Fitting a nanobody to archaeal TusB

How should a binder cover a surface where oily side chains lie among charges, amides and backbone groups? Burying hydrocarbon is generally favorable, but a polar group stripped of water needs a new partner. The site on our target, the archaeal sulfurtransferase complex subunit TusB, poses this problem across helix, strand and loop residues.

Target sequence: MKTILFLNKLDPQAISLAEALREKGEEVDAVLIQDAVYLALRGGRYSADVERAVENGVRFYLLENDVEKRGIRHKLTADPELVDYDALVELLLREDRRVLNL

Starting nanobody sequence: QVQLQESGGGLVQAGGSLRLSCAASGSINGLFYTGWYRQAPGKQRELLASIILFDLTKYADSVKDRFTISRDNAKNTVYLQINSLKPEDTAVYYCNSLLQLSEDNFEQYWGQGTQVTVSS

The predicted pose of the binder on its target:
């Protein structure tokens, strides 16, 4: 199963869900927009959780515009992939995955 | 049965406005993505505007100062407001949506198209 977790809020429970899905053998992409990009803030409250999720195979995608608007591009942990709007839409429209909106 | 249906097209004078609707019907949990396209005779279909969840929007440069995309989740409808219309805007307008049908079921649908004709 290939799963996209799509979220716009600073919600650490999404990280726990991503890791649980990985433990079941699913491919997991976590797509973060708006304030959710702060989950990946280096030294932030949840940075260790994001780092652990990446080690467990979760892939993080952050909307580039939201990262730039918040001034945190050079303050991200775990080297997430930055995507523009068009790449985000392409990711969401692939047929071979489910999307969970958290 | 899930369907998308466009409406709101018609004949309008240059400089006028129309509001196009793309309504999803049937048992759906939500609208994830909707793109508005148009196709004039003999031309390629072109993307004009799109909206994804949480109201993230993008516009083609050719229309960004005249067209506005919006949505009404209570009605499962996406709107395209098209202002300052020109004869070159004459085309069939289509919507394409990624609809959430259940927690883990997402499907793409196209509407049938609605004709917009702009007279001089």
């Amino acid at each position: 199963m290939k799963t996209i977790l799509f979220l716009n809020k600073l919600d650490p429970q999404a990280i726990s869900l991503a890791e649980a899905l990985r433990e079941k053998g699913e491919e997991v992409d976590a797509v973060l927009i708006q304030d959710a990009v702060y989950l990946a803030l280096r030294g932030g409250r949840y940075s260790a959780d994001v780092e652990r999720a990446v080690e467990n195979g979760v892939r993080f995608y952050l909307l580039e515009n939201d990262v730039e608007k918040r001034g945190i591009r050079h303050k991200l942990t775990a080297d997430p992939e930055l995507v523009d709007y068009d790449a985000l839409v392409e990711l969401l429209l692939r047929e071979d995955r489910r999307v969970l909106n958290l | 049965q899930v369907q998308l249906q466009e409406s709101g097209g018609g004949l309008v004078q240059a400089g006028g406005s129309l509001r196009l609707s793309c309504a999803a019907s049937g048992s759906i949990n939500g609208l994830f993505y909707t793109g508005w396209y148009r196709q004039a005779p003999g031309k390629q279909r072109e993307l004009l505007a799109s909206i994804i969840l949480f109201d993230l929007t993008k516009y083609a440069d050719s229309v960004k100062d005249r067209f506005t995309i919006s949505r009404d989740n209570a009605k499962n409808t996406v709107y395209l407001q098209i202002n300052s219309l020109k004869p070159e805007d004459t085309a069939v307008y289509y919507c394409n949506s990624l609809l959430q049908l259940s927690e883990d079921n997402f499907e793409q649908y196209w509407g049938q198209g609605t004709q917009v004709t702009v007279s001089s």

All structures and outcomes here are computed predictions, untested by experiment. Numbering runs sequentially along each chain and follows no antibody scheme. Each candidate is compared with the working design, the best so far, which is initially the starting nanobody.

1. Q: After I51V, how well is the nanobody predicted to bind? A: Probably about as well as before. This position in the CDR2 loop only grazes target Tyr85 with either side chain, so trimming a carbon plausibly matters little, although binder Phe54 loses contact with target Ile33. Ile51 stays.

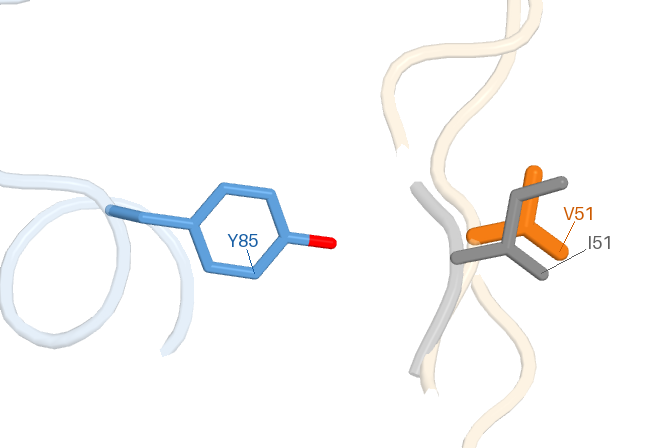
I51V beside target Tyr85, with the old side chain gray, the new one orange and the target blue. Here and below, any dashes link polar atoms that lie close in one sampled model; the description keeps to bonds found in a majority of the models.

2. Q: What is the expected outcome of S50T? A: Probably diminished binding. Ser50 in CDR2 hydrogen-bonds to target Tyr85 through both backbone and side chain. Threonine keeps the hydroxyl but adds a methyl group that may crowd this arrangement, though the variant yields no reliable bound model to check. Ser50 stays.

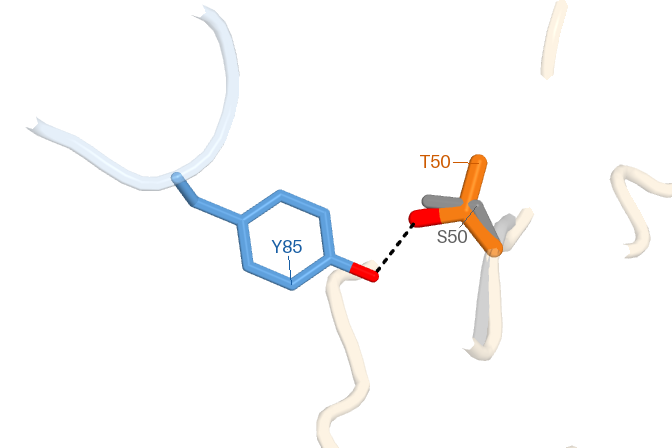
S50T beside target Tyr85.

3. Q: Is D104E a predicted upgrade over the working design? A: No, it is a sideways move. Asp104 in CDR3 rests against target Arg98, while the longer glutamate forms a salt bridge with it and reaches target Leu100. Binder Leu53 meanwhile leaves target Phe6, perhaps offsetting the gain. Asp104 stays.

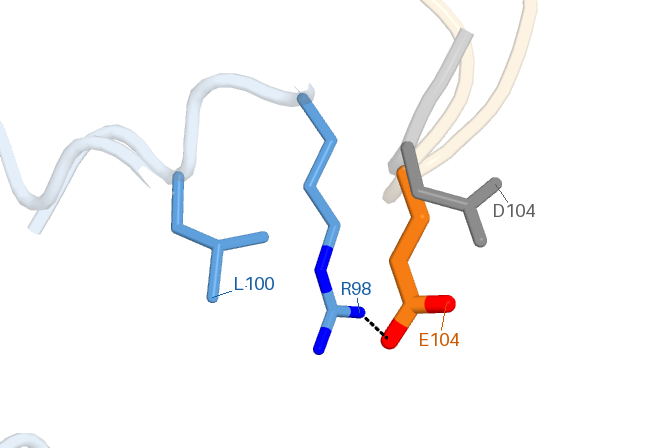
D104E with target Arg98 and Leu100.

4. Q: True or false: I52L would cost some predicted binding. A: False; modelled binding is retained. Ile52 in CDR2 lies against the target's helical Tyr85 and Leu88. Leucine keeps the first contact and trades the second for target Leu92, apparently an even exchange between similarly sized hydrocarbons. Ile52 stays.

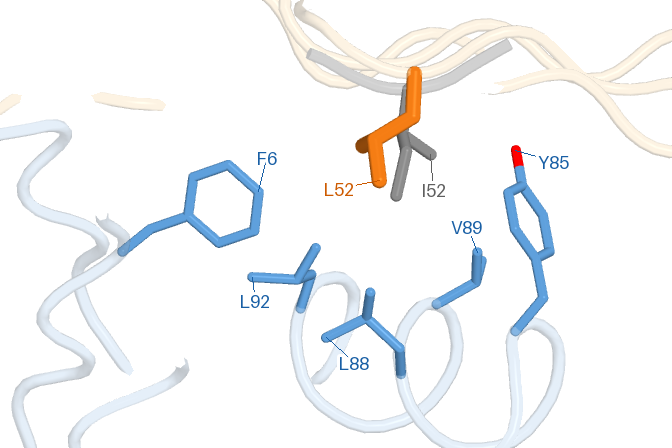
I52L among target Phe6, Tyr85, Leu88, Val89 and Leu92.

5. Q: Does I52E show enhanced computed affinity? A: No, it is diminished. The isoleucine's contacts with target Tyr85 and Leu88 give way to an uncertain placement of the binder. A carboxylate is probably costly to bury on this oily patch, and the candidate is set aside.

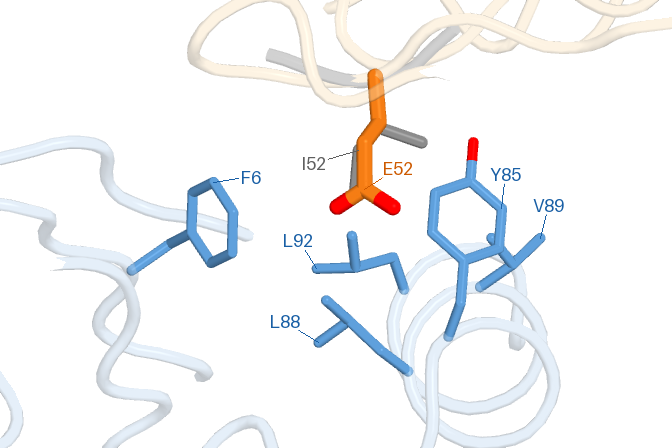
I52E laid onto the earlier design's pose, near target Tyr85, Leu88 and Leu92.

6. Q: How does predicted affinity change with K58G? A: It rises. Lys58 in CDR2 leans on target Tyr85 and forms a salt bridge with target Asp86, whereas glycine scarcely meets Tyr85. Binder Ile52 gains target Phe6, but binder Phe54 leaves target Ile33 and binder Leu56 loses its backbone hydrogen bond to Tyr85. These contacts do not readily explain the gain; perhaps glycine lets the loop settle with less strain. K58G joins the working design.

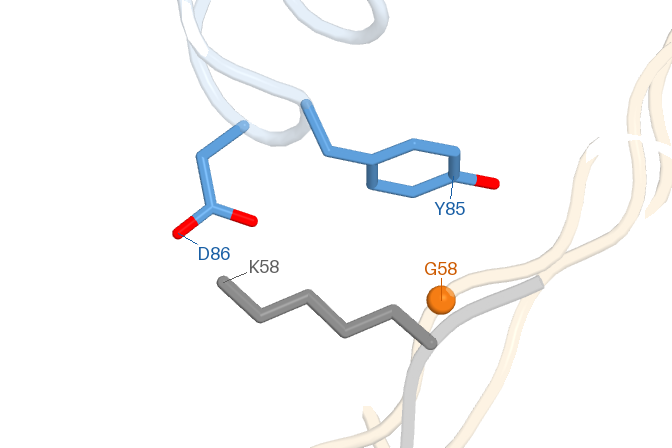
K58G with target Tyr85 and Asp86.

7. Q: After F32L, how well is the nanobody expected to bind? A: Probably far better. Phe32 in CDR1 touches target Phe6, Leu92, Val99 and Asn101, of which leucine keeps only Val99. Other contacts shift both ways, with binder Phe54, Leu98 and Phe106 gaining target Ile33, Leu93 and Arg98, respectively. A smaller hydrophobic residue may let neighboring loops seat better. F32L is carried forward.

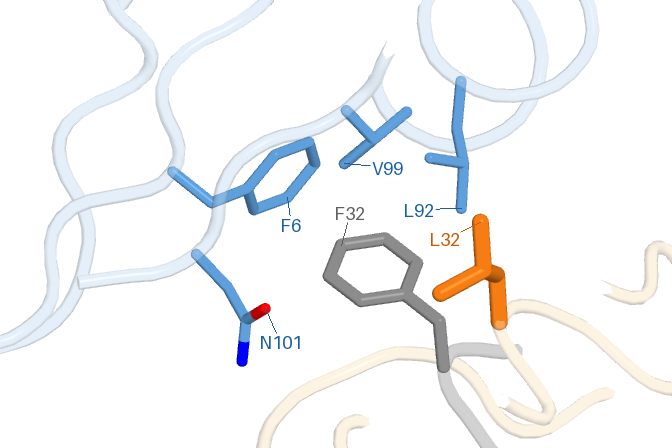
F32L with target Phe6, Leu92, Val99 and Asn101.

8. Q: What binding outcome is expected from Q108F? A: Probably greatly diminished binding. Gln108 in CDR3 only brushes target Leu93 in the working design, yet phenylalanine leaves no dependable bound structure. In the starting design the glutamine hydrogen-bonds to that leucine's backbone, suggesting a role that a phenyl ring cannot fill. Gln108 stays.

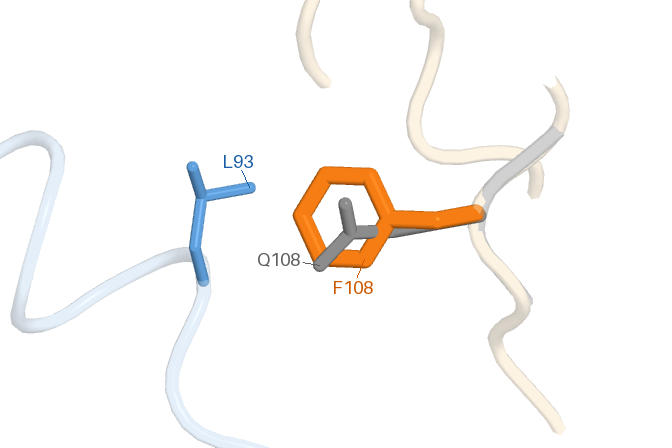
Q108F laid onto the earlier design's pose, beside target Leu93.

9. Q: Is L32N+F54G an upgrade in predicted binding? A: No, it is a large downgrade. Binder Leu32 contacts target Val99, and Phe54 in CDR2 covers target Phe6, Asn8, Ile33 and Asn101. Their replacements make hydrogen bonds instead, Asn32 to target Asn101 and the Gly54 backbone to target Gln34. These probably cannot repay the lost hydrophobic burial, though neither substitution can be blamed alone. Both are dropped.

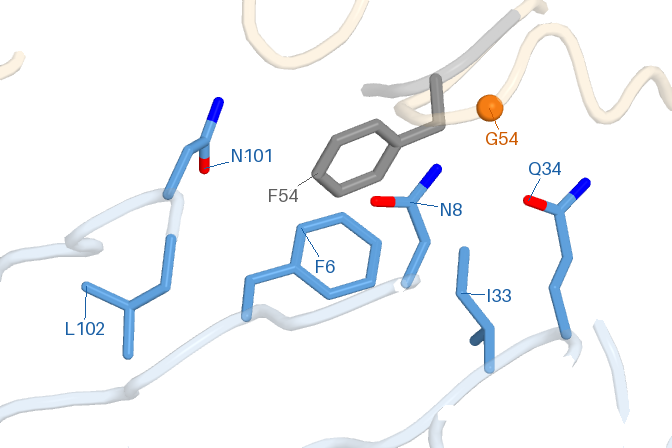
F54G with target Phe6, Asn8, Ile33, Gln34 and Asn101.

10. Q: True or false: Q108E would sacrifice predicted binding. A: True, and the loss is large. Light contact with target Leu93 again gives way to an unresolved complex. Glutamate has nearly glutamine's shape, but it is charged and cannot donate a hydrogen bond to a backbone carbonyl. Together with the phenylalanine result, this suggests that the amide matters. Gln108 stays.

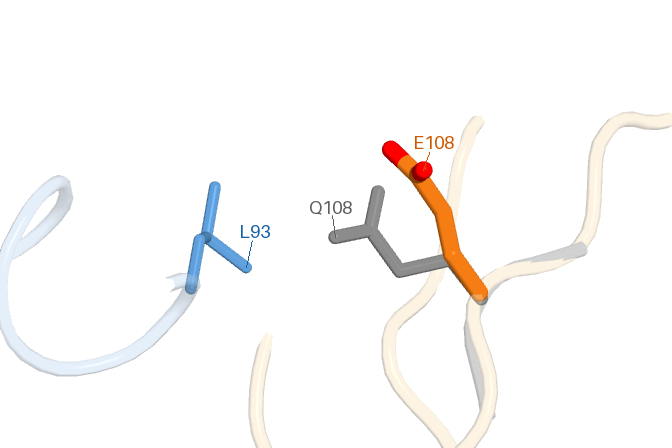
Q108E laid onto the earlier design's pose, beside target Leu93.

11. Q: Does I52F enhance modelled affinity? A: No, it diminishes it sharply. Binder Ile52 now contacts target Tyr85, Leu88 and Leu92. The ring reaches target Phe6 and Val89 but leaves Tyr85, and binder Ser50 loses its hydrogen bonds to that tyrosine. The extra bulk seems to pry apart a polar anchor. Ile52 stays.

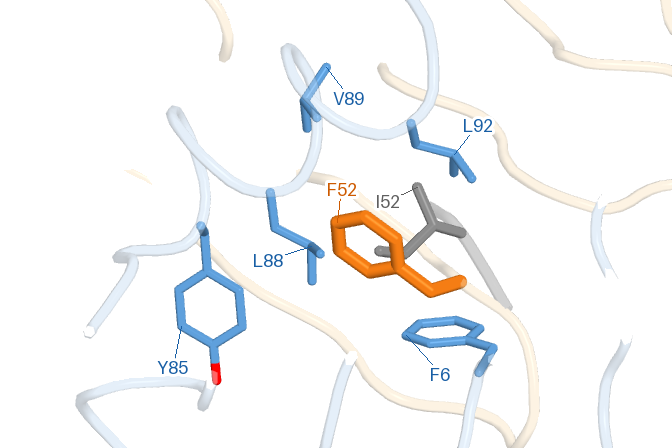
I52F among target Phe6, Tyr85, Leu88, Val89 and Leu92.

12. Q: What happens to predicted affinity with T57Q? A: It rises. Either residue at this CDR2 position merely skims target Tyr85, so direct contacts offer no explanation. The surrounding packing rearranges: binder Leu32 and Ile52 take up target Phe6 as binder Phe54 releases it, Leu32 leaves target Val99, and binder Leu53 moves from target Asn101 to Asn8. The benefit may be indirect. T57Q is kept.

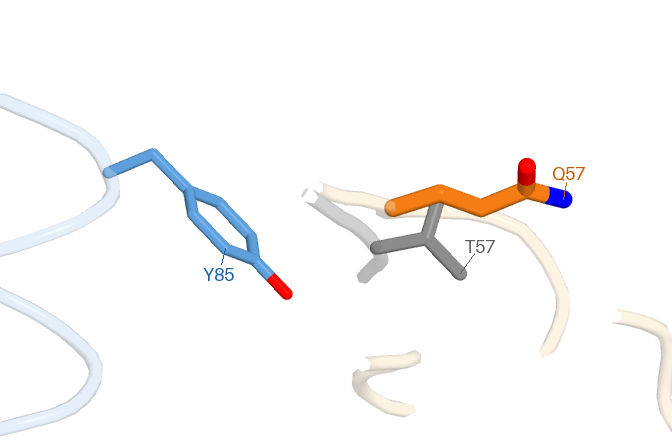
T57Q beside target Tyr85.

13. Q: After N29R+F106S, how well is the nanobody predicted to bind? A: Probably better than before. Position 29 in CDR1 makes no lasting target contact either way. Phe106 in CDR3 lies against target Val99 and Asn101 and pairs backbone to backbone with Val99. Serine still touches that valine and bonds to its backbone through the hydroxyl, while binder Leu32 and Leu98 also move onto it. A smaller residue may make room for them, but the credit cannot be divided between the substitutions. Both are carried forward.

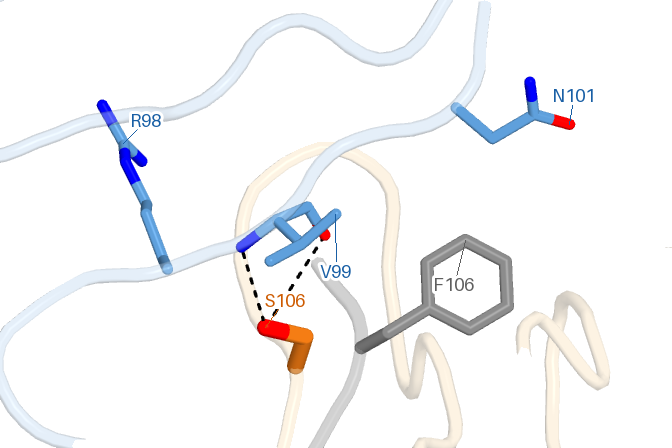
F106S with target Arg98, Val99 and Asn101.

14. Q: What is the expected outcome of I52Y+G58A? A: Probably much weaker binding. Tyrosine keeps the isoleucine's partners and adds target Val89, while alanine replaces glycine's backbone hydrogen bond to target Tyr85 with simple packing. Binder Ser50 again loses its bonds to Tyr85. The resemblance to I52F suggests aromatic crowding, although alanine may contribute. Neither is kept.

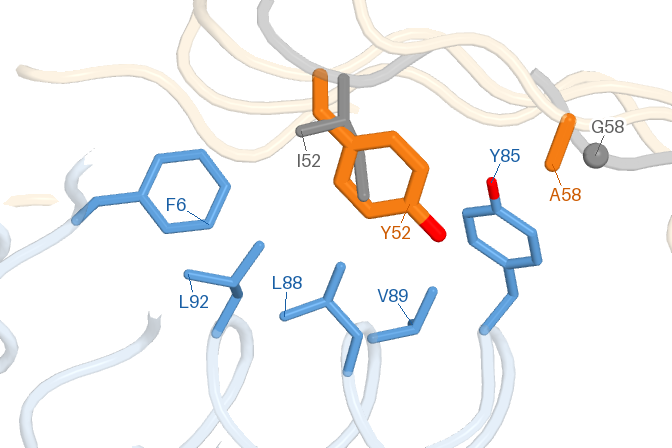
I52Y+G58A among target Phe6, Tyr85, Leu88, Val89 and Leu92.

15. Q: Is S106N a computed upgrade over the working design? A: No, it is a steep downgrade. Asparagine preserves serine's contacts with target Val99, but binder Gln100 loses target Leu100 and its hydrogen bond to the backbone of target Asn101. Binder Asp104 also exchanges a backbone hydrogen bond to target Arg98 for a salt bridge. Serine may simply fit this stretch of CDR3 better than larger residues do. Ser106 stays.

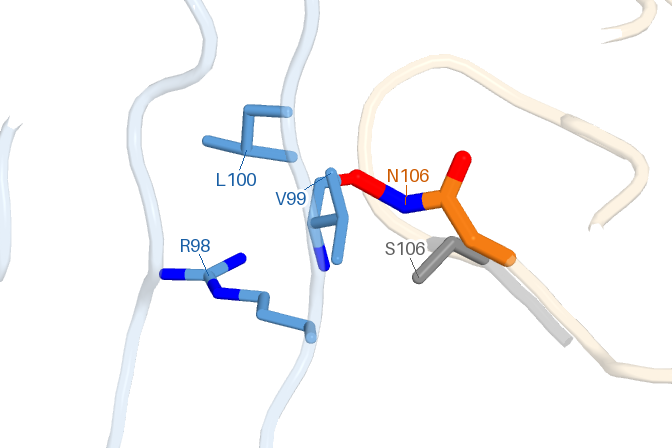
S106N with target Arg98, Val99 and Leu100.

16. Q: True or false: L32F+L53N would cost predicted binding. A: True, a great deal. Phenylalanine adds target Phe6 and Leu92 to the leucine's contacts, while CDR2 position 53 trades packing against target Phe6 and Asn8 for a hydrogen bond to target Asn101. Binder Gly58 loses its bond to target Tyr85, and some CDR3 packing goes too. This agrees with the earlier preference for Leu32, but L53N may share the blame. Both are dropped.

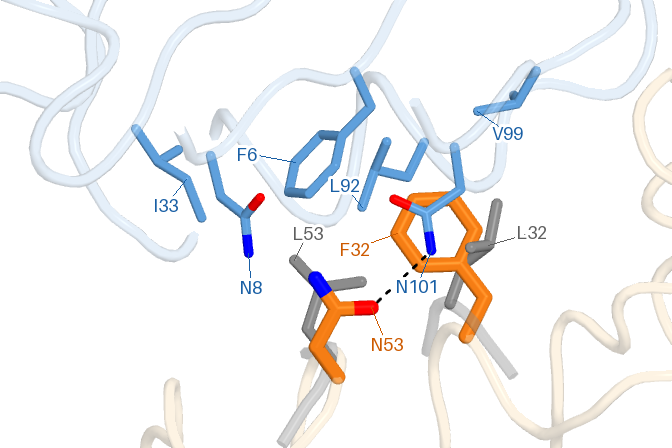
L32F+L53N with target Phe6, Asn8, Leu92, Val99 and Asn101.

The best design overall is candidate 13, which carries N29R+F32L+T57Q+K58G+F106S. It is predicted to bind far better than the starting nanobody, with a confidently modelled interface.

Final sequence: QVQLQESGGGLVQAGGSLRLSCAASGSIRGLLYTGWYRQAPGKQRELLASIILFDLQGYADSVKDRFTISRDNAKNTVYLQINSLKPEDTAVYYCNSLLQLSEDNSEQYWGQGTQVTVSS

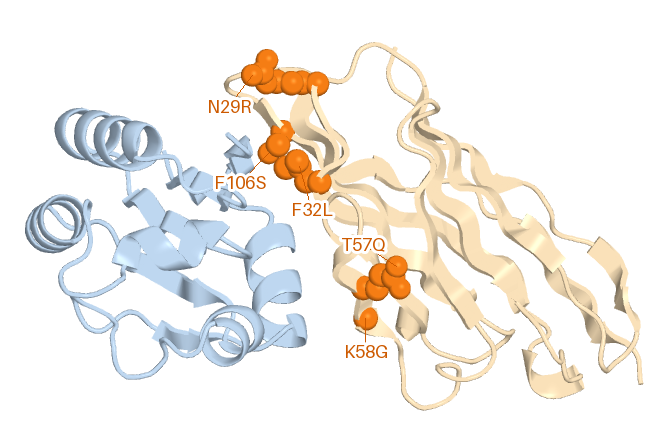
The final complex, with the target pale blue, the binder pale orange and side chains that differ from the start as orange spheres.

Against the target's helical face, the predictions favor a medium aliphatic residue, isoleucine or leucine, at binder position 52, with binder Ser50 and the Gly58 backbone hydrogen-bonding to target Tyr85. Binder Tyr33, Leu53, Leu56 and Leu98 extend the hydrophobic cover, though none is tested alone. Along the target strand from Arg98 to Asn101, they favor leucine over phenylalanine at binder position 32 and a small serine at 106, supported by hydrogen bonds from binder Gln100 and Asp104. Glutamine is favored at binder position 108, where it bonds to the backbone of target Leu93, and for less evident reasons at 57.

The predictions disfavor aromatic or acidic residues at binder positions 52 and 108, threonine at 50, asparagine at 106, and the paired substitutions that strip hydrophobic side chains from 53 or 54. Extra contacts and salt bridges do not guarantee a predicted gain: this target appears to reward compact packing that leaves the neighboring hydrogen bonds intact.